User: The target is a DUF2922 domain-containing protein from Bacillaceae.

Target sequence: MAKVLELQFLNNAGKTTTVSIDEPNEPINASAVKNAMETIIASTVFQTYDGPVASIKGARLVDRTVTSYELV

Starting nanobody, numbered sequentially along the chain: EVQLVESGGGVVQPGRSLRLSCAASGFTFDLYAMSWVRQAPGKGLEWIGDILPFGITSYNPSLKSLVTISRDDSTNTLYLQMNSLRAEDTAIYYCAKDVSFLGREYDLWGKGTLVTVSS

Modelled complex:
């Protein structure tokens, strides 16, 4: 099952923007993630409707499992 | 001037390793996600992997055990290490710069470097 690393940001209006990295190479280095997110913020190149992202909300590795049930 | 230049391609024997380089100039290299993409003869483009600032990588699952992407931000250079090369790895290998930070929408491509895996 494919994993996704979600980088979560806040703009100055408190709106969340999530950047998703598919198939991230593990193990995830939390310091590298924080540094990348701070670089994104400092660059101001990542814009939302309410302005550039301004702070880190968080980061998470999402590993979804789907179990399908046959309904007969 | 903004450009990417690949190098390190050539003819190699099956089972050998090869490291490709991509020299970047004209933009702030350490702010952008970079990617390797290849195109085998008669095939479409195949994504190999991405590398973000600070070494966060992701790989095509079918290639993950065979490739390693790295970057040296002090020399503005992107690398692709390929191991245990096979005939099906024969392709033109491109480096690419993402337009946005992580969208896999490339605004700059290198010219490509040909890798031929042949006995």
């Amino acid at each position: 099952m494919a994993k996704v690393l979600e980088l979560q940001f806040l703009n100055n209006a408190g709106k969340t923007t999530t950047v998703s990295i598919d198939e991230p190479n593990e193990p995830i280095n939390a310091s590298a993630v924080k540094n990348a997110m701070e670089t994104i913020i400092a660059s101001t190149v990542f814009q939302t409707y309410d302005g550039p992202v301004a702070s880190i909300k968080g980061a998470r590795l999402v590993d979804r499992t789907v179990t399908s049930y046959e309904l007969v | 001037e903004v450009q990417l230049v690949e190098s390190g391609g050539g003819v190699v024997q099956p089972g050998r390793s090869l490291r490709l380089s991509c020299a970047a100039s004209g933009f702030t290299f350490d702010l952008y996600a970079m990617s390797w993409v290849r195109q085998a003869p008669g095939k479409g483009l195949e994504w190999i992997g991405d590398i973000l600032p600070f070494g966060i990588t992701s790989y095509n699952p079918s290639l993950k055990s065979l490739v390693t992407i790295s970057r040296d931000d002090s020399t503005n250079t992107l690398y692709l290490q390929m191991n245990s090369l096979r005939a099906e790895d024969t392709a033109i290998y491109y480096c690419a710069k993402d337009v946005s930070f992580l969208g896999r929408e490339y605004d700059l491509w290198g010219k490509g470097t040909l890798v031929t895996v042949s006995s």

Reply: All structures and binding outcomes here are computational predictions, not assay measurements.

User: What does F54E+S58D do to the nanobody?

Reply: This variant underperforms the starting design in silico. Originally, Phe54 in the binder's CDR2 rests against the target's helical Ala32, Asn35 and Ala36, while Ser58 hydrogen-bonds to the backbone of target Asp22 and touches Glu23. The variant has no reliable placement. Losing an aromatic face or adding negative charge beside acidic residues could each be costly.

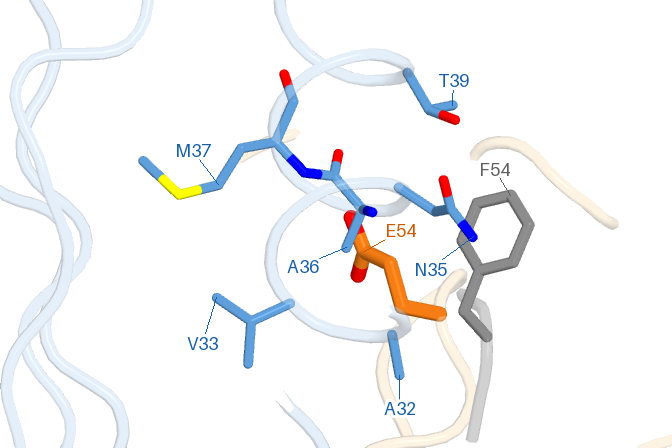
F54E is overlaid on the earlier pose near target Ala32, Asn35 and Ala36, with the old side chain gray, the new one orange and target residues blue. In every panel, a dashed line is a polar contact in that particular model; a bond that most other predictions lack is treated as absent in the text.

User: What about I56W+Y59R+L102S?

Reply: The modelled interface deteriorates. In the starting binder, Ile56 contacts target Ala32 and Val33, Tyr59 pairs backbones with target Glu23 and touches Asn25, and Leu102 in CDR3 meets target Val19 and Ile21. The new contacts are uncertain. Changing size or polarity at all three sites may disrupt packing, but no single replacement can be blamed.

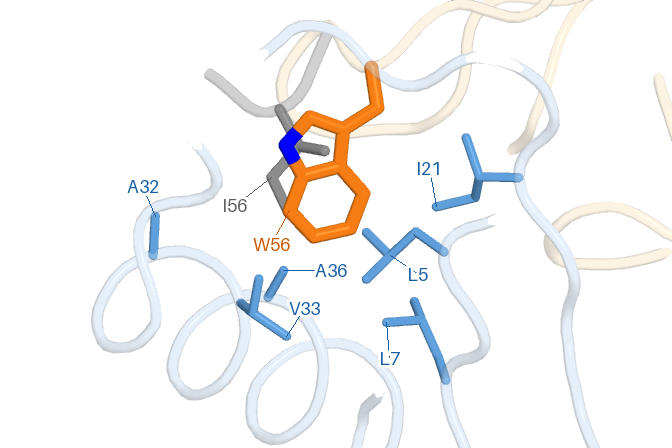
I56W is shown with target Ile21, Ala32 and Val33.

User: How does L31H+F54L+T57Q fare?

Reply: It underperforms the start in silico. Binder Leu31, in CDR1, originally touches target Ser43, and binder Thr57 hydrogen-bonds with target Asn25, including backbone to backbone. Leucine at 54 may cover the helix less well, and the longer glutamine may disturb that pairing, though no dependable geometry confirms either.

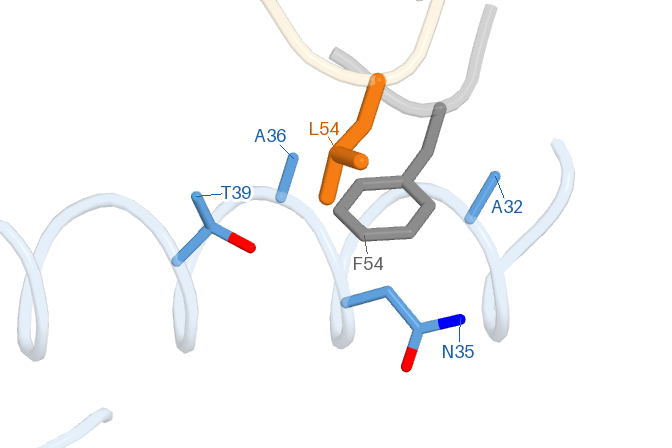
F54L appears beside target Ala32, Asn35 and Ala36.

User: And D30N+T57Q+R104V?

Reply: The modelled interface deteriorates, so the starting design stays. Binder Asp30 and Arg104 only graze target Thr39 and Asp22, respectively, and the variant cannot be placed reliably. Thr57's bonds to target Asn25 make T57Q a suspect again, but it is not isolated.

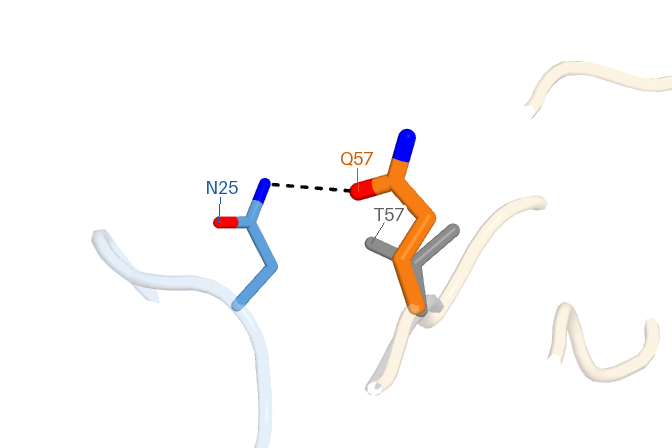
T57Q is shown next to target Asn25.

User: What happens with D30E+L52Y?

Reply: It outperforms the start in silico and becomes the best design so far. Binder Glu30 has no lasting target contact, while Tyr52 in CDR2 lies against target Ile21, as leucine does. Binder Leu102 trades target Ile21 for Phe46. That rearranged hydrophobic packing may help, but neither replacement can take the credit alone.

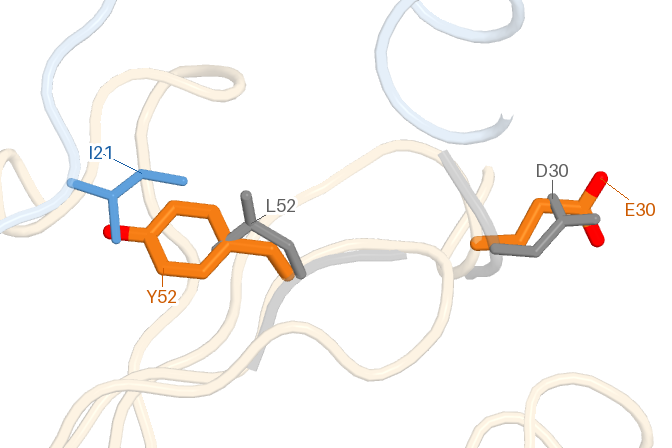
L52Y and D30E are shown with target Ile21.

User: From there, what does A33L+Y52L+V99K do?

Reply: The modelled interface improves, making this the best design so far, with Glu30, Leu33 and Lys99 carried forward and leucine restored at 52. Binder Leu52 keeps the contact with target Ile21, which Leu33 in CDR1 now brushes. Position 99 in CDR3 makes no stable target contact before or after. These small differences do not clearly explain the gain.

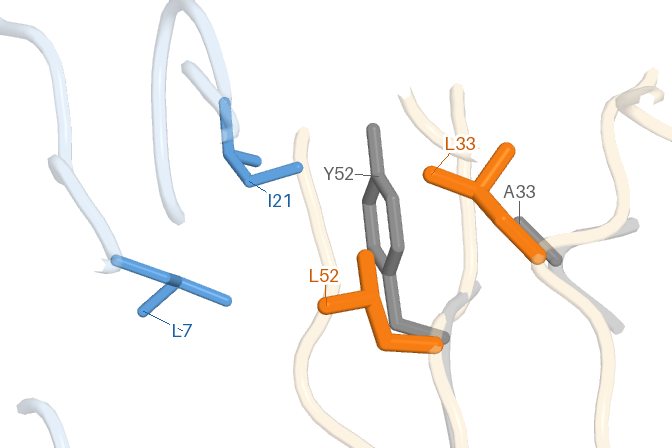
Y52L and A33L appear near target Leu7 and Ile21.

User: How about I56L+S58H?

Reply: This variant underperforms the best design so far by a wide margin in silico. Beforehand, binder Ile56 fits against target Ala32 and Val33, and Ser58 bonds to the backbone of target Asp22. Afterwards, no trustworthy arrangement emerges. Leucine branches differently and histidine is much larger than serine, so either could spoil a close fit.

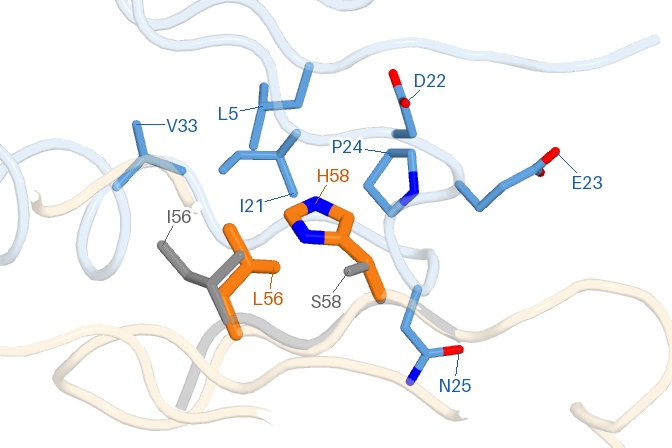
S58H and I56L are overlaid on the earlier pose near target Asp22, Glu23 and Val33.

User: What does F54I do alone?

Reply: The modelled interface deteriorates sharply. Binder Ile54 still reaches target Asn35 and Ala36 but loses phenylalanine's contact with Ala32. A short, branched side chain apparently cannot span this stretch of helix as a flat ring does.

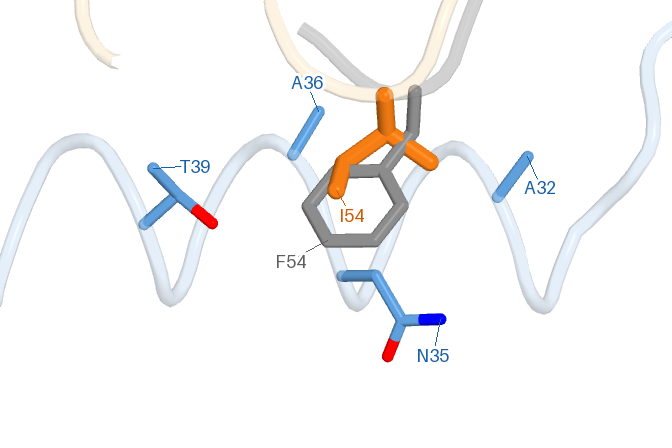
F54I is shown against target Ala32, Asn35 and Ala36.

User: And F54H?

Reply: It performs about equally in silico, and Phe54 is retained. Binder His54 also keeps target Asn35 and Ala36 and loses Ala32, but it adds a hydrogen bond to target Thr39. A flat ring with a polar nitrogen may thus compensate where isoleucine cannot.

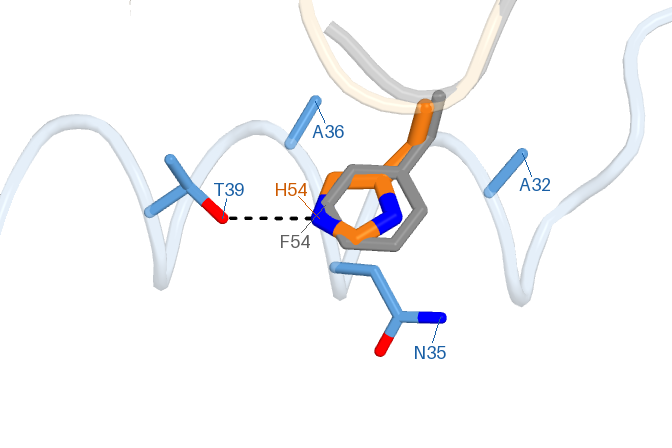
F54H appears with target Asn35, Ala36 and Thr39.

User: What is the result of S58R?

Reply: The variant underperforms heavily in silico. Binder Ser58 offers a hydrogen bond to the backbone of target Asp22, whereas arginine leaves the complex poorly defined. Positive charge might seem suited to target Asp22 and Glu23, but the site probably lacks room for so long a side chain.

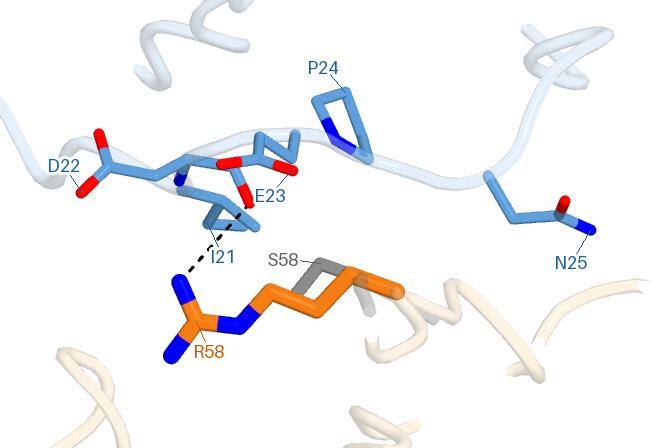
S58R is shown near target Asp22 and Glu23.

User: What about F54W+S58V+Y59S?

Reply: The modelled interface deteriorates greatly. The replacements enlarge the binder's ring beside target Ala32, Asn35 and Ala36, remove its hydroxyl near target Asp22, and take away the tyrosine lying against target Asn25. Any of these could matter, and the variant's placement is too uncertain to tell them apart.

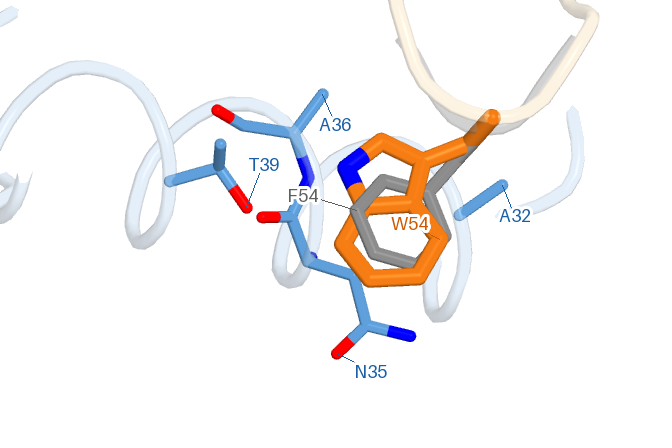
F54W is overlaid on the earlier pose beside target Ala32, Asn35 and Ala36.

User: How does S58Y compare?

Reply: It falls far below the best design so far in silico. Tyrosine keeps a hydroxyl but holds it much farther out, presumably too far to reproduce serine's bond to the backbone of target Asp22. No convincing complex is predicted. Together with arginine, this suggests that binder position 58 needs to stay small.

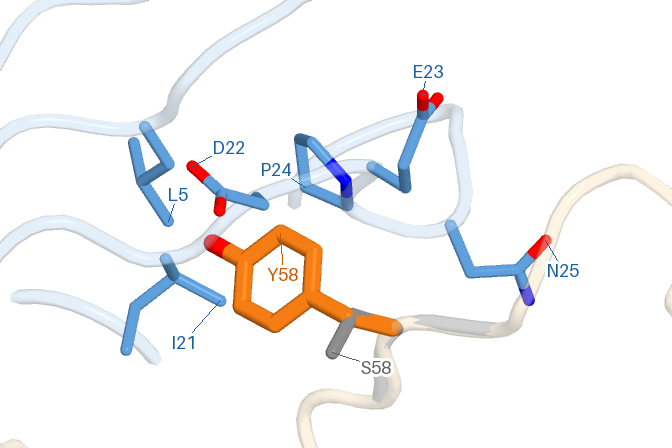
S58Y is overlaid on the earlier pose near target Asp22, Glu23 and Pro24.

User: What does L52I+F54T+S100G give?

Reply: A large deterioration of the modelled interface. Before the change, binder Leu52 meets target Ile21, Phe54 covers the target helix, and binder Ser100 skims target Phe46. The new contacts cannot be assigned. Losing the ring at 54 fits the result for F54I, although altered branching at 52 or a more flexible CDR3 could contribute.

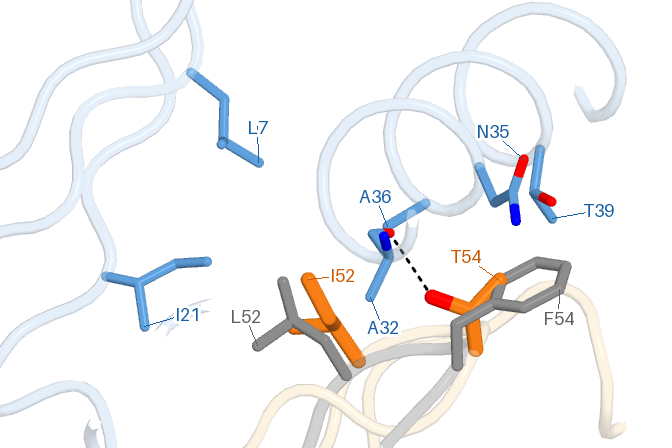
F54T and L52I are shown with target Ile21, Ala32, Asn35 and Ala36.

User: And Y32V+F101W?

Reply: This pair underperforms in silico. Binder Tyr32 in CDR1 leans on target Val45, a contact the shorter valine loses. In CDR3, Phe101 contacts target Val19 and Ile40, while tryptophan keeps Ile40 and swaps Val19 for Phe46. The new contact may not repay those lost, but the two effects are not separated.

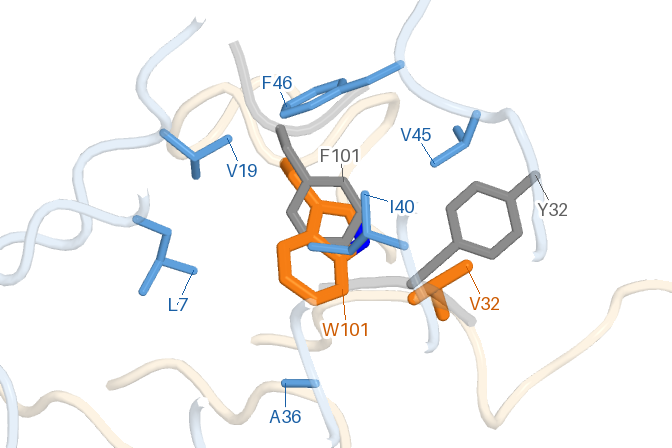
F101W and Y32V appear among target Val19, Ile40, Val45 and Phe46.

User: What happens with L52F?

Reply: The modelled interface deteriorates. Binder Phe52 keeps leucine's contact with target Ile21 and also reaches Val19, so lost contacts do not explain it. The rigid ring may fit less comfortably among its present neighbours, even while touching more of the target.

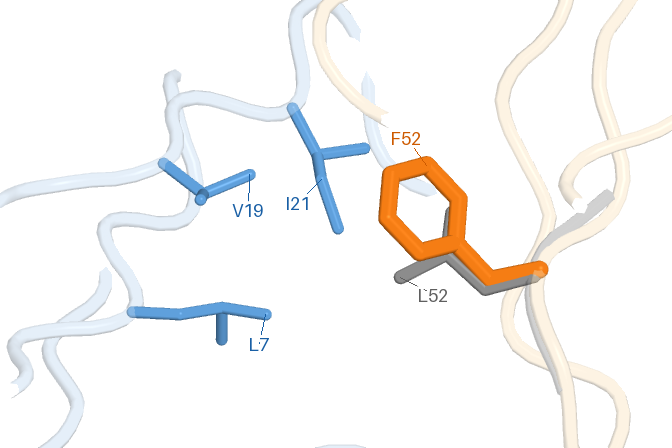
L52F is shown beside target Leu7, Val19 and Ile21.

User: How about F101Y?

Reply: It strongly outperforms the best design so far in silico and takes its place. Binder Tyr101 retains target Val19 and Ile40 and adds Phe46, bridging a strand, a helix and a loop. Unlike tryptophan, it reaches Phe46 without giving up Val19. No hydrogen bond to the target is evident for the added hydroxyl, so better seating of the ring is a possible explanation.

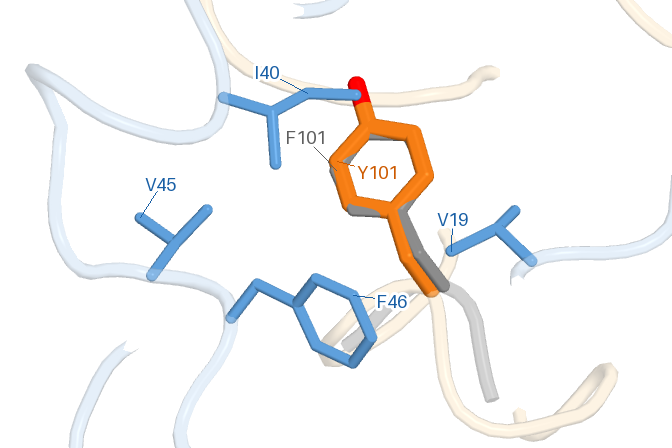
F101Y appears with target Val19, Ile40 and Phe46.

User: What does P53V+T57V do?

Reply: The modelled interface deteriorates severely. In CDR2, Pro53 sits against target Ala36 and Thr39, and Thr57 pairs backbones with target Asn25. The variant has no well-defined docking. Valine can still make backbone hydrogen bonds, so the cause may be a change in loop shape without proline's constraint or threonine's hydroxyl.

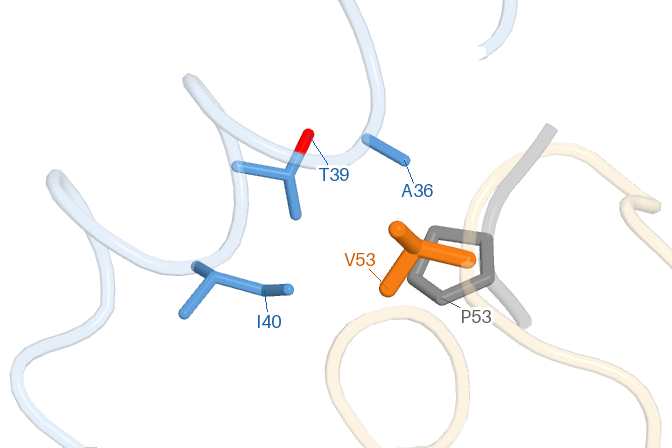
P53V is overlaid on the earlier pose near target Ala36, Thr39 and Ile40.

User: And L33W+Y101F?

Reply: It underperforms by a large margin in silico. Binder Trp33 engages target Ile21 more fully than leucine, and Phe101 keeps tyrosine's partners, but binder Pro53 loses target Ala36. Undoing the favorable F101Y could account for the drop, and the bulky tryptophan may also displace CDR2. Since phenylalanine reaches target Phe46 here, that contact alone does not ensure a good result.

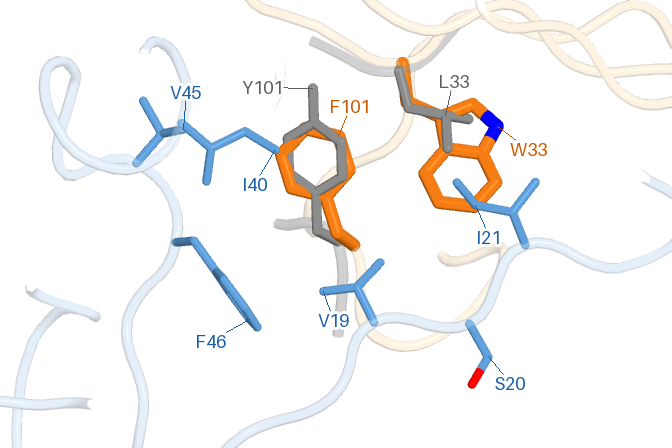
Y101F and L33W are shown with target Val19, Ile21, Ile40 and Phe46.

User: What does L52Y do on this background?

Reply: The modelled interface deteriorates sharply. Both side chains contact target Ile21, so the contacts offer no explanation. Tyrosine is part of the earlier gain with D30E, when the binder still has Ala33, Val99 and Phe101. Either Glu30 drives that gain, or the later replacements leave less room for a ring at 52, which would also fit L52F.

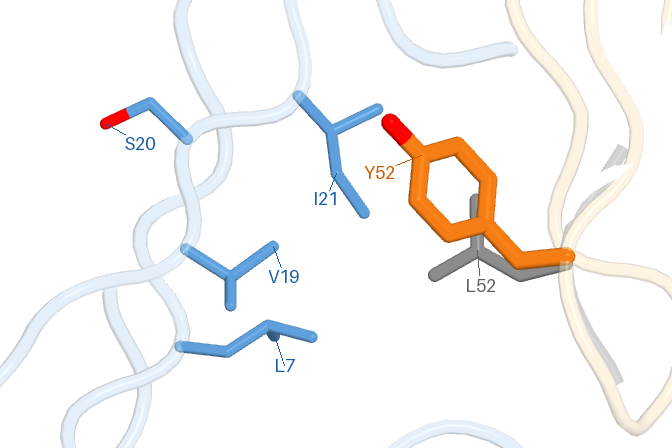
L52Y appears near target Leu7, Val19 and Ile21.

User: Which design is best overall?

Reply: The one carrying D30E+A33L+V99K+F101Y. It far outperforms the start in silico, and its interface is predicted with moderate confidence.

Final sequence: EVQLVESGGGVVQPGRSLRLSCAASGFTFELYLMSWVRQAPGKGLEWIGDILPFGITSYNPSLKSLVTISRDDSTNTLYLQMNSLRAEDTAIYYCAKDKSYLGREYDLWGKGTLVTVSS

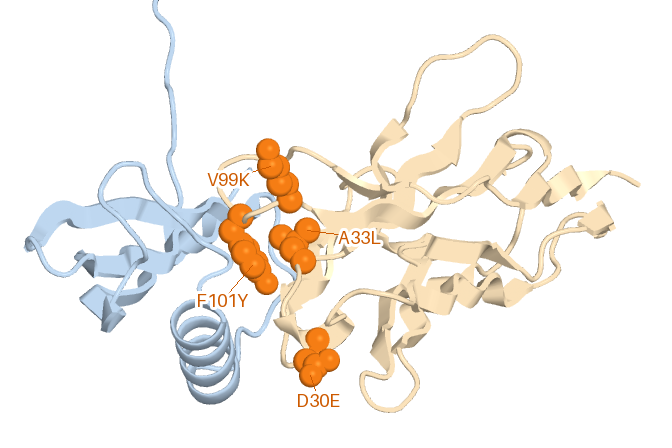
The whole final complex shows the target in pale blue and the binder in pale orange, with side chains that differ from the start as orange spheres.

User: What does this target want from a binder?

Reply: The predictions favor aromatic coverage of target Val19, Ile40 and Phe46, best supplied by binder Tyr101, with binder Leu102 also on Phe46. Along the target helix, they favor a flat ring at binder position 54, phenylalanine or histidine, flanked by the nonpolar Pro53 and Ile56. Leucine at 52 suits target Ile21 in the final background.

Binder Thr57 and Tyr59 pair backbones with target Asn25 and Glu23, while binder Leu31, Tyr32 and Pro61 touch target Ser43, Val45 and Glu23, respectively. Their individual importance is less certain, as none is changed alone. Serine remains the favored choice at 58, although its hydrogen bond is not among the final design's main contacts.

The predictions argue against bulk at 58, short branched side chains at 54, and aromatic rings at 52 once Leu33 and Lys99 are present. Overall, they favor preserving the original CDR2 and refining the hydrophobic packing beside it.